Researcher: The target is a bacterial IS200/IS605 family transposase: MGHSLANIYIHLIFSTKDRRPWLDDTFRPNLHAYMASVLNLKDCHLILINSIEDHVHILFRLSRTTSLADAVEDVKKSSSQWIKRQSPEHSKFAWQPGYGAFSVSESNMLAVKAYIQNQREHHRTKSFEEEFCAFLKKNHIDYDPKYLWS

The starting minibinder is: SDYNLFILDFDGKEFVLAEDEEGRLSLYKAPNPKDFDLSDFEETSDYIADLELGEPVIIEVDGIRYRATAVPSPYPLFPGQLTIERLN

Predicted complex (target, then binder):
Amino acid sequence: MGHSLANIYIHLIFSTKDRRPWLDDTFRPNLHAYMASVLNLKDCHLILINSIEDHVHILFRLSRTTSLADAVEDVKKSSSQWIKRQSPEHSKFAWQPGYGAFSVSESNMLAVKAYIQNQREHHRTKSFEEEFCAFLKKNHIDYDPKYLWS
Amino acid sequence: SDYNLFILDFDGKEFVLAEDEEGRLSLYKAPNPKDFDLSDFEETSDYIADLELGEPVIIEVDGIRYRATAVPSPYPLFPGQLTIERLN
């Protein structure tokens, strides 16, 4: 079945350390442009970036010459240094270690784009996430807040 | 493809939750994140366990014990996502 030539689309999610609201509205568009340039240099074709104050969503086509881990490491490391330079208040900025990523089929691309574009709307439903996590009871936030609910 | 994938980088490891066409959930670990190939994950990843949505499983990877749980994805069109807690 030679699917080694198929496009690999990734919806990448990572957050600021301890979910602190470090990502100011004032620099966020420039942050997105910077992250896009880093990904493009790794031949990872950017499709969409959005963020709110404490986490980032990136939809991109993964390069055949770069592992997911390498692409994420470069974006997080470079953008961390960029953010620290924006103001003295950001000098101690850090991303949370780790990340989550979904593989995205061609047929789901429109739905994922819509989800990413509406991040502020999704965060107005925080009570829904809290009820959903309580319904699951066991695992949602106990030791590692890395999972992003939107 | 035959699988929907969720990849979690946690505790220096890349875990892969895979959902097959029948909705069955399997957990894998990439042996080397830098060499991991998502298009060939079954051949380049180490199988760990089958999971049921919402049911925690204790696993051991490289002598470290974890509690892993597949939980619902924020997308209605995707499989679950993975939560992992280090135990030791």

Modeller: Every structure here, and every gain, loss or tie in binding, is a computational estimate rather than a measurement.

Researcher: Would I84N be a step backward for this binder?

Modeller: Yes, predicted binding worsens sharply. I84, on binder strand 7, only grazes target Y147, yet with asparagine no reliable binding mode emerges. So faint a contact cannot explain that; perhaps the binder's own fold needs a nonpolar residue here. The starting design remains the reference.

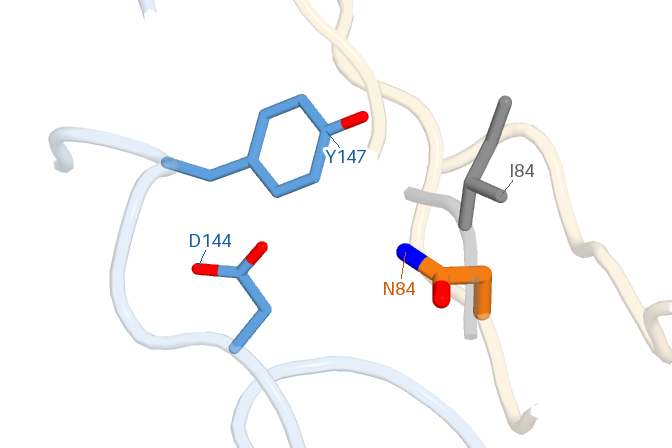
I84N overlaid on the earlier pose near target D144 and Y147, with the old side chain gray, the new one orange and target residues blue. In every panel, a dashed line is a polar contact in that particular model; the text goes by what most predictions agree on, which may be fewer bonds.

Researcher: True or false: the variant with Q81M and I84M binds less tightly than the reference.

Modeller: False; it is predicted to bind more tightly and becomes the reference. On strand 7, Q81 rests against target F102, while M81 also reaches F132 and W149. M84 still only brushes target Y147. The binder shifts, bringing its S73 against target F102. Flexible, nonpolar methionine plausibly suits that aromatic cluster, though neither change can be credited alone.

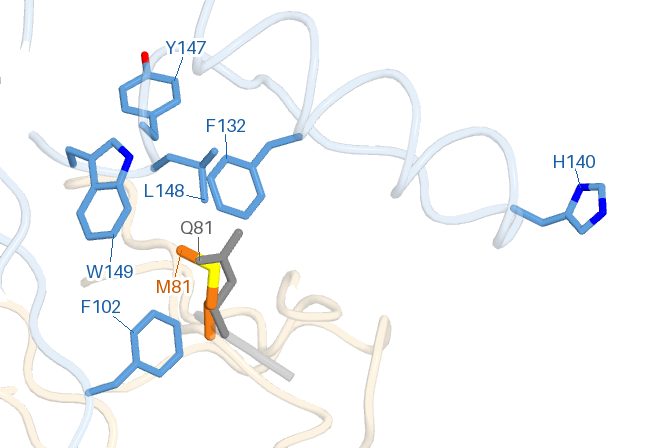
Q81M with target F102, F132 and W149.

Researcher: True or false: a variant with P33F, G80A and L82F would outperform the new reference.

Modeller: False, it is expected to underperform badly. Loop residue P33 skims target S67 and A69, while G80 and L82 on strand 7 skim target F102 and L148, respectively. None of the larger replacements holds a contact. The binder moves, and its F10, P74 and M81 leave target S150, Y115 and W149, respectively. Added bulk may distort the binder.

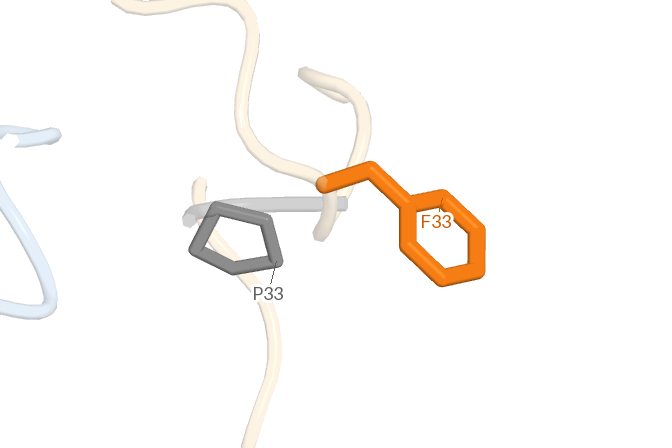
P33F, with the old binder overlaid on the new pose and no target residue near enough to draw.

Researcher: Which better describes the variant with F6L, E14L and L38Q: stronger than the reference, or weaker?

Modeller: Much weaker, by prediction. F6 on strand 1 covers target G100, A101, F102 and W149; leucine keeps only F102. E14L, on strand 2, removes a hydrogen bond to target Y99, and the loop change L38Q keeps target I8 but loses L68. Any of these could contribute.

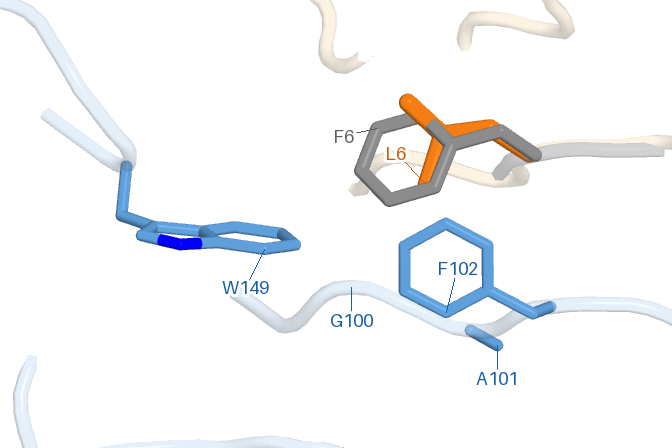
F6L with target G100, A101, F102 and W149.

Researcher: Does the E14S variant bind more tightly or more loosely than the reference?

Modeller: More loosely, as modelled. E14 hydrogen-bonds to target Y99, which serine hardly reaches, and binder F78 replaces Y75 against target V112. Serine is polar too, but probably too short to make glutamate's bond.

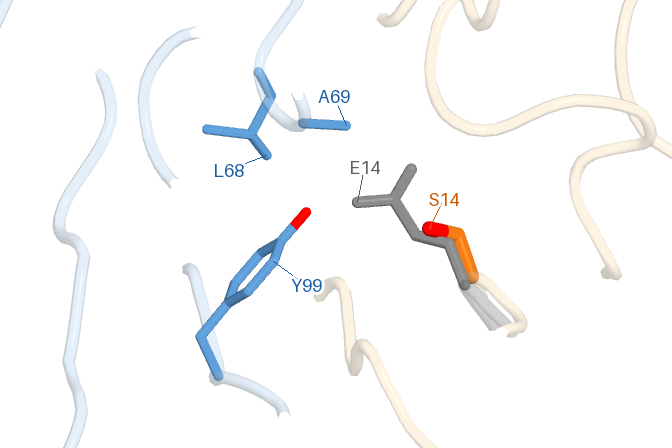
E14S with target L68, A69 and Y99.

Researcher: Would P33V with Y75L be a step backward?

Modeller: Yes, computed binding worsens. Loop residue Y75 hydrogen-bonds to target H11 and lies against H11, F102, V112 and Y115. Leucine, lacking both ring and hydroxyl, retains only F102 and Y115. V33 loses proline's faint contacts. The tyrosine looks the likelier cause, but the changes are not separated.

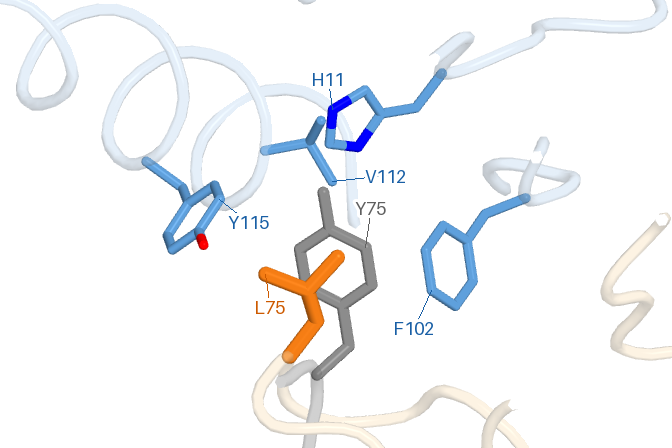
Y75L with target H11, F102, V112 and Y115.

Researcher: True or false: M84L binds less tightly than the reference.

Modeller: False; predicted binding is roughly equal, so M84 stays. In place of a glancing contact with target Y147, L84 makes a backbone hydrogen bond to target N139. The binder shifts and sheds the same F10, P74 and M81 contacts as the variant containing P33F, so those losses alone probably do not explain that earlier drop.

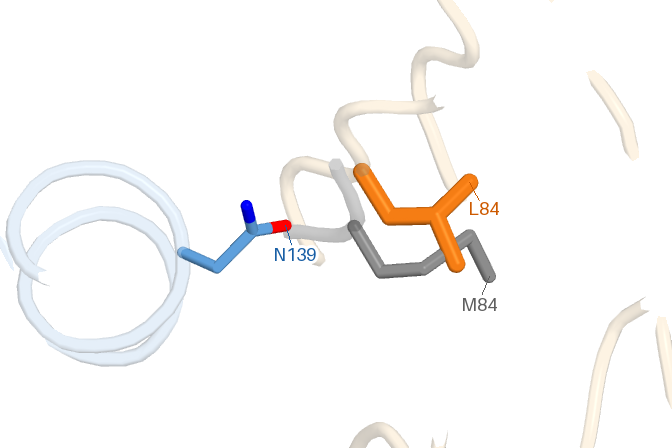
M84L with target N139.

Researcher: True or false: F36I would outperform the reference.

Modeller: False, the two are predicted to tie, and F36 stays. This loop residue only brushes target S67, and isoleucine has no lasting contact. The pose moves, costing binder F10, S73 and P74 their packing on target S150, F102 and Y115, respectively, which appears tolerable.

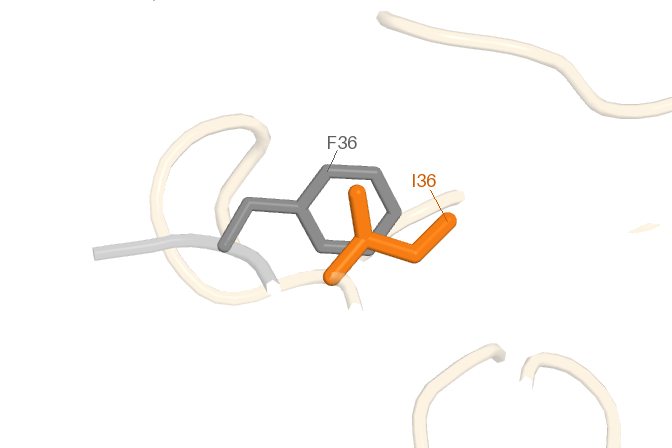
F36I, with no target residue near enough to draw.

Researcher: Is the L38R variant a stronger binder than the reference, or a weaker one?

Modeller: A far weaker one in the predictions, with no dependable placement on the target. L38 nestles against target I8 and L68. Both are aliphatic, so they would presumably offer nothing to offset burying arginine's charge.

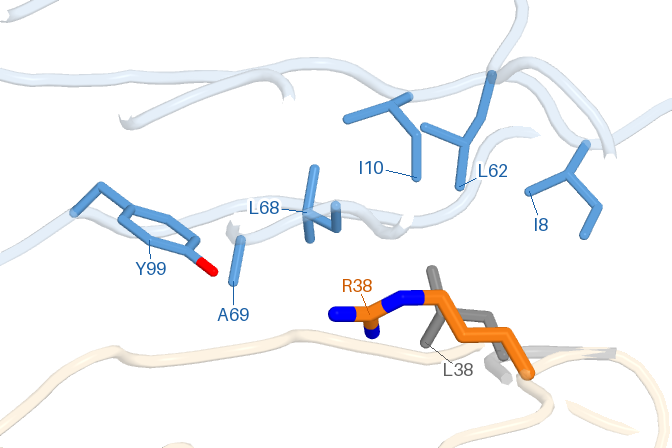
L38R overlaid on the earlier pose near target I8, I10, L62 and L68.

Researcher: With L5I and K34W, is binding tighter or looser?

Modeller: Much looser, as computed. On strand 1, I5 keeps backbone pairing with target S103 but loses leucine's packing and second hydrogen bond there. Loop residue K34 forms salt bridges with target D70 and E73 and a backbone hydrogen bond to S67; uncharged tryptophan merely grazes target M1. The binder also shifts, loosening its I7 from target A101. Either change could be responsible.

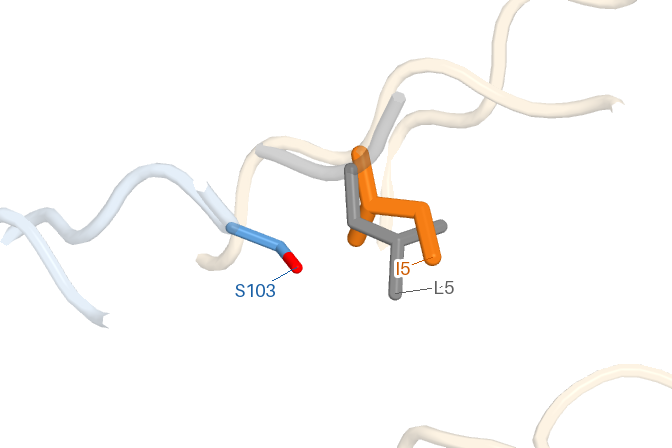
L5I with target S103.

Researcher: Would E14R set this binder back?

Modeller: Yes, predicted binding falls steeply, and no convincing complex remains. E14 can accept a hydrogen bond from target Y99, whereas arginine is longer, positive and a donor. It fares worse than serine, suggesting a cost in charge or size beyond the missing bond.

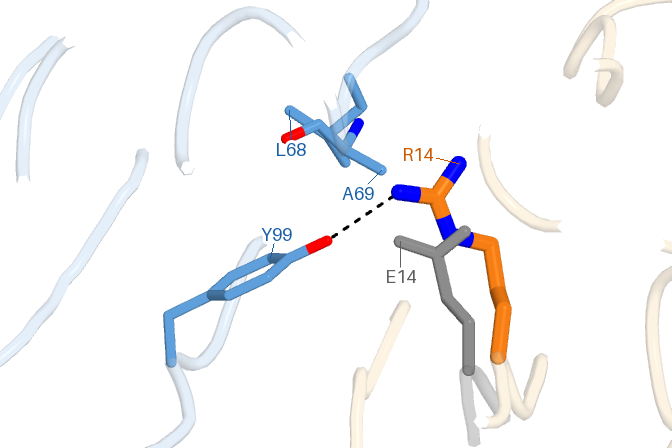
E14R with target L68, A69 and Y99.

Researcher: True or false: the variant with L8V and T83V binds less tightly than the reference.

Modeller: True, it is modelled to bind less tightly. L8 on strand 1 lightly touches target Y99, L148 and W149, and the shorter valine misses L148. On strand 7, T83V trades packing on target L148 for Y143. Both withdraw from L148, which may matter, though their shares are unknown.

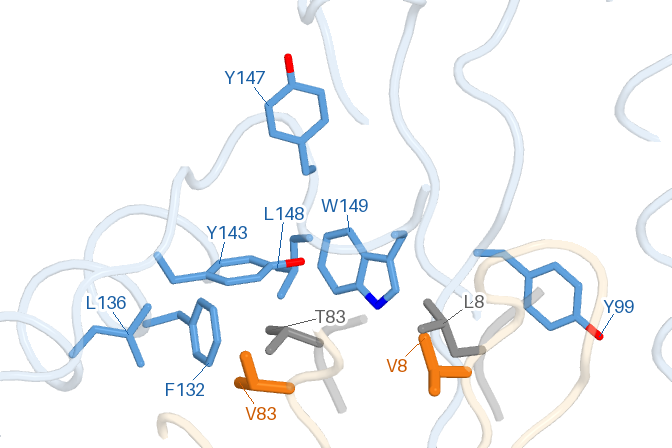
T83V and L8V with target Y99, Y143, L148 and W149.

Researcher: True or false: F6L alone would outperform the reference.

Modeller: False, it is predicted to fall far short. Leucine again keeps target F102 while losing G100, A101 and W149, and binder S73, P74 and Y75 each lose a contact too. This change is therefore enough for a large drop without E14L or L38Q. The broad ring likely spans the small residues of the target strand in a way leucine cannot.

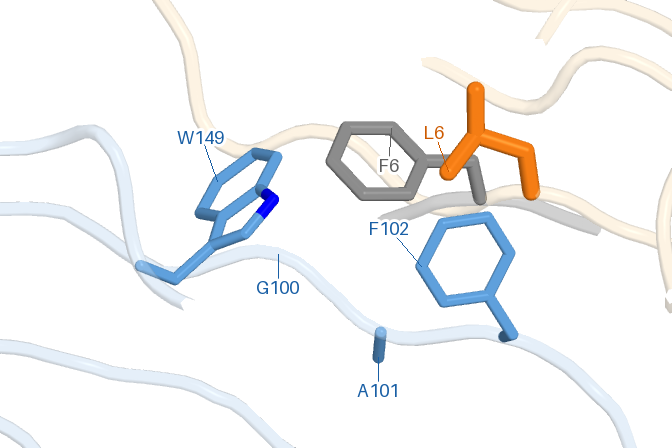
F6L alone with target G100, A101, F102 and W149.

Researcher: Which describes L8F better: a stronger binder or a weaker one?

Modeller: A weaker one, by prediction. Of leucine's light contacts with target Y99, L148 and W149, only Y99 survives. The binder resettles: its Y75 and L77 gain target F128 and V112, while its F10, S73 and P74 lose packing. The ring may fit this spot poorly.

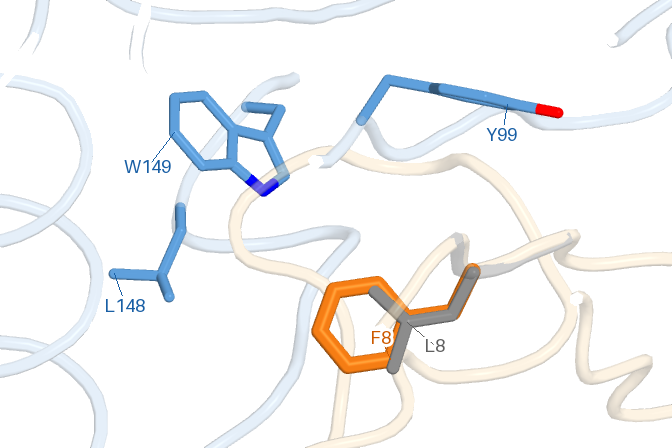
L8F with target Y99, L148 and W149.

Researcher: Does a variant with F6P, P33A and L82M bind more tightly or more loosely?

Modeller: Far more loosely, as modelled, with no trustworthy pose. Binder P33 and L82 have only marginal contacts to lose. F6P removes the ring covering target G100 through F102 and W149, and puts proline, which lacks a backbone NH, into the pairing strand. That is the likeliest cause, though it is not isolated.

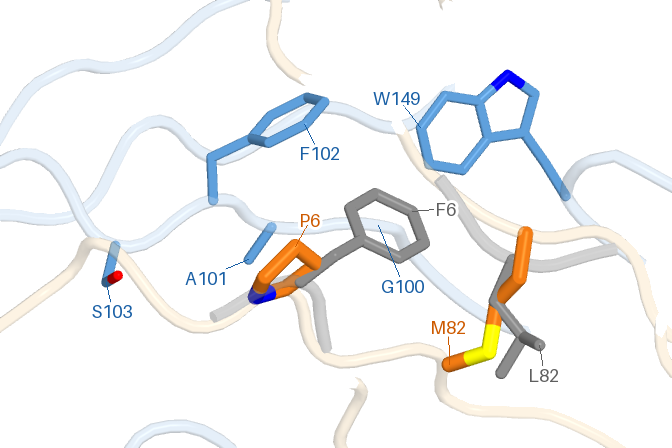
F6P and L82M overlaid on the earlier pose near target G100, A101, F102, S103 and W149.

Researcher: Would D9G, P74R and L77H together be a step backward?

Modeller: No, a predicted step forward, and this becomes the reference. On strand 1, G9 loses aspartate's packing on target G98 and Y99 but keeps the backbone bond to Y99. In the loop, R74 gives up proline's contacts with target Y115 and F132, while H77 keeps leucine's packing on target N108 and adds a hydrogen bond. As the pose shifts, binder I7 and E14 settle against target Y99, and binder P33 against target A69. Histidine plausibly suits the polar N108, but the gain belongs to the combination.

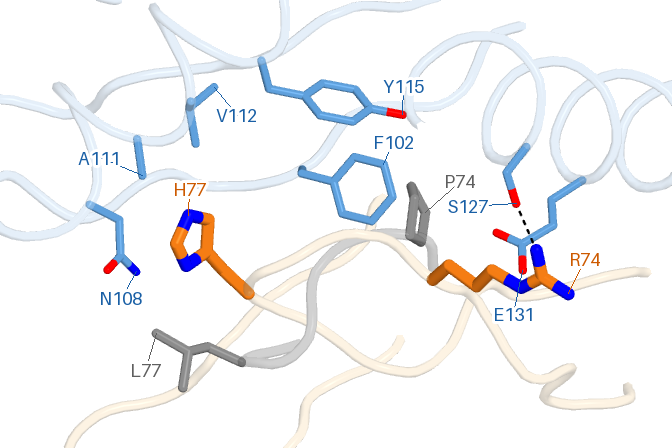
P74R and L77H with target F102, N108, A111 and Y115.

Researcher: True or false: adding F78H makes binding less tight than in this reference.

Modeller: False; computed binding is tighter, and F78H joins the reference. Loop residue F78 leans on target F102. Histidine keeps that contact and both touches and hydrogen-bonds to target H11, so a polar ring seems to serve both neighbours. The binder shifts: its Y75 leaves target H11, and its R74 meets target F132 and L148, despite nearing the like-charged R19.

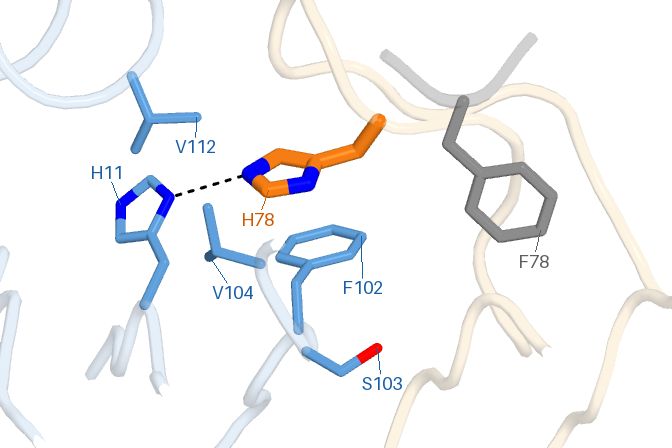
F78H with target H11 and F102.

Researcher: True or false: a variant with E14L, L38F and H78D would outperform the reference.

Modeller: False, it is expected to do far worse. L14 loses the hydrogen bond to target Y99, and D78, charged and ringless, holds neither target H11 nor F102. F38 extends from target I8 to I10 and S103, and binder K34 regains salt bridges to target D70 and E73. These additions do not rescue the variant, and the blame cannot be divided.

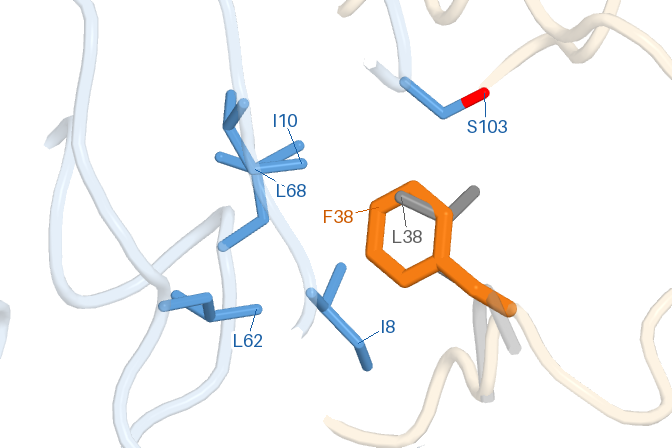
L38F with target I8, I10 and S103.

Researcher: Is L38Q alone stronger or weaker than the reference?

Modeller: Weaker in the predictions. Glutamine touches target I8 just as leucine does. Elsewhere, binder I7 loses target Y99, and binder E14 gains a bond to the backbone of target A69. The contacts explain little, but together with L38R this suggests the patch prefers a nonpolar partner.

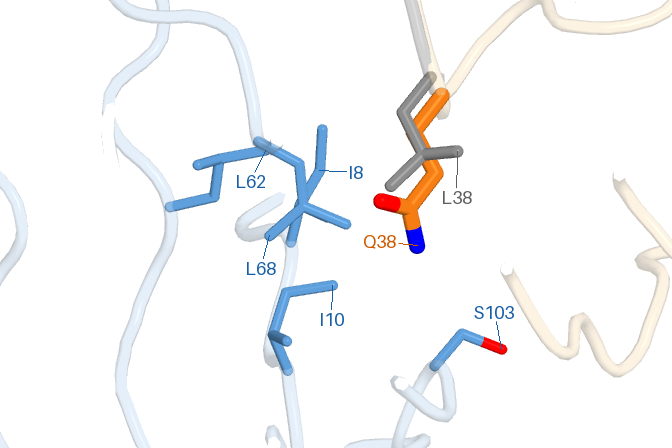
L38Q with target I8, I10, L62 and L68.

Researcher: Which design is best overall?

Modeller: The one carrying D9G, P74R, L77H, F78H, Q81M and I84M. It is predicted to bind far better than the start, with a confidently modelled interface: SDYNLFILGFDGKEFVLAEDEEGRLSLYKAPNPKDFDLSDFEETSDYIADLELGEPVIIEVDGIRYRATAVPSRYPHHPGMLTMERLN

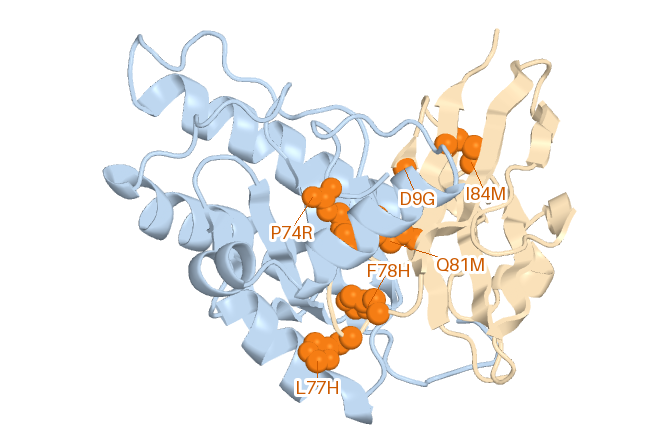
The final complex, with the target pale blue, the binder pale orange and side chains that differ from the start as orange spheres.

Researcher: What does this target want from a binder?

Modeller: The predictions favor a strand whose positions 5, 7 and 9 pair backbone to backbone with target S103, A101 and Y99, with phenylalanine at 6 covering target G100 through F102 and W149. They also favor glutamate at binder position 14 to bond with target Y99, and leucine at binder position 38 against target I8.

In the binder's loop, they favor polar rings: H78 for target H11 and F102 and, on evidence from combined changes, Y75 against target F102 and Y115 and H77 beside target N108. With the same caveat, binder M81 suits target F102 and W149. Binder position 84 takes methionine or leucine about equally.

They disfavor losing the ring at binder position 6, adding one at 8, shortening 14 or reversing its charge, and placing polar side chains at 38 or 84.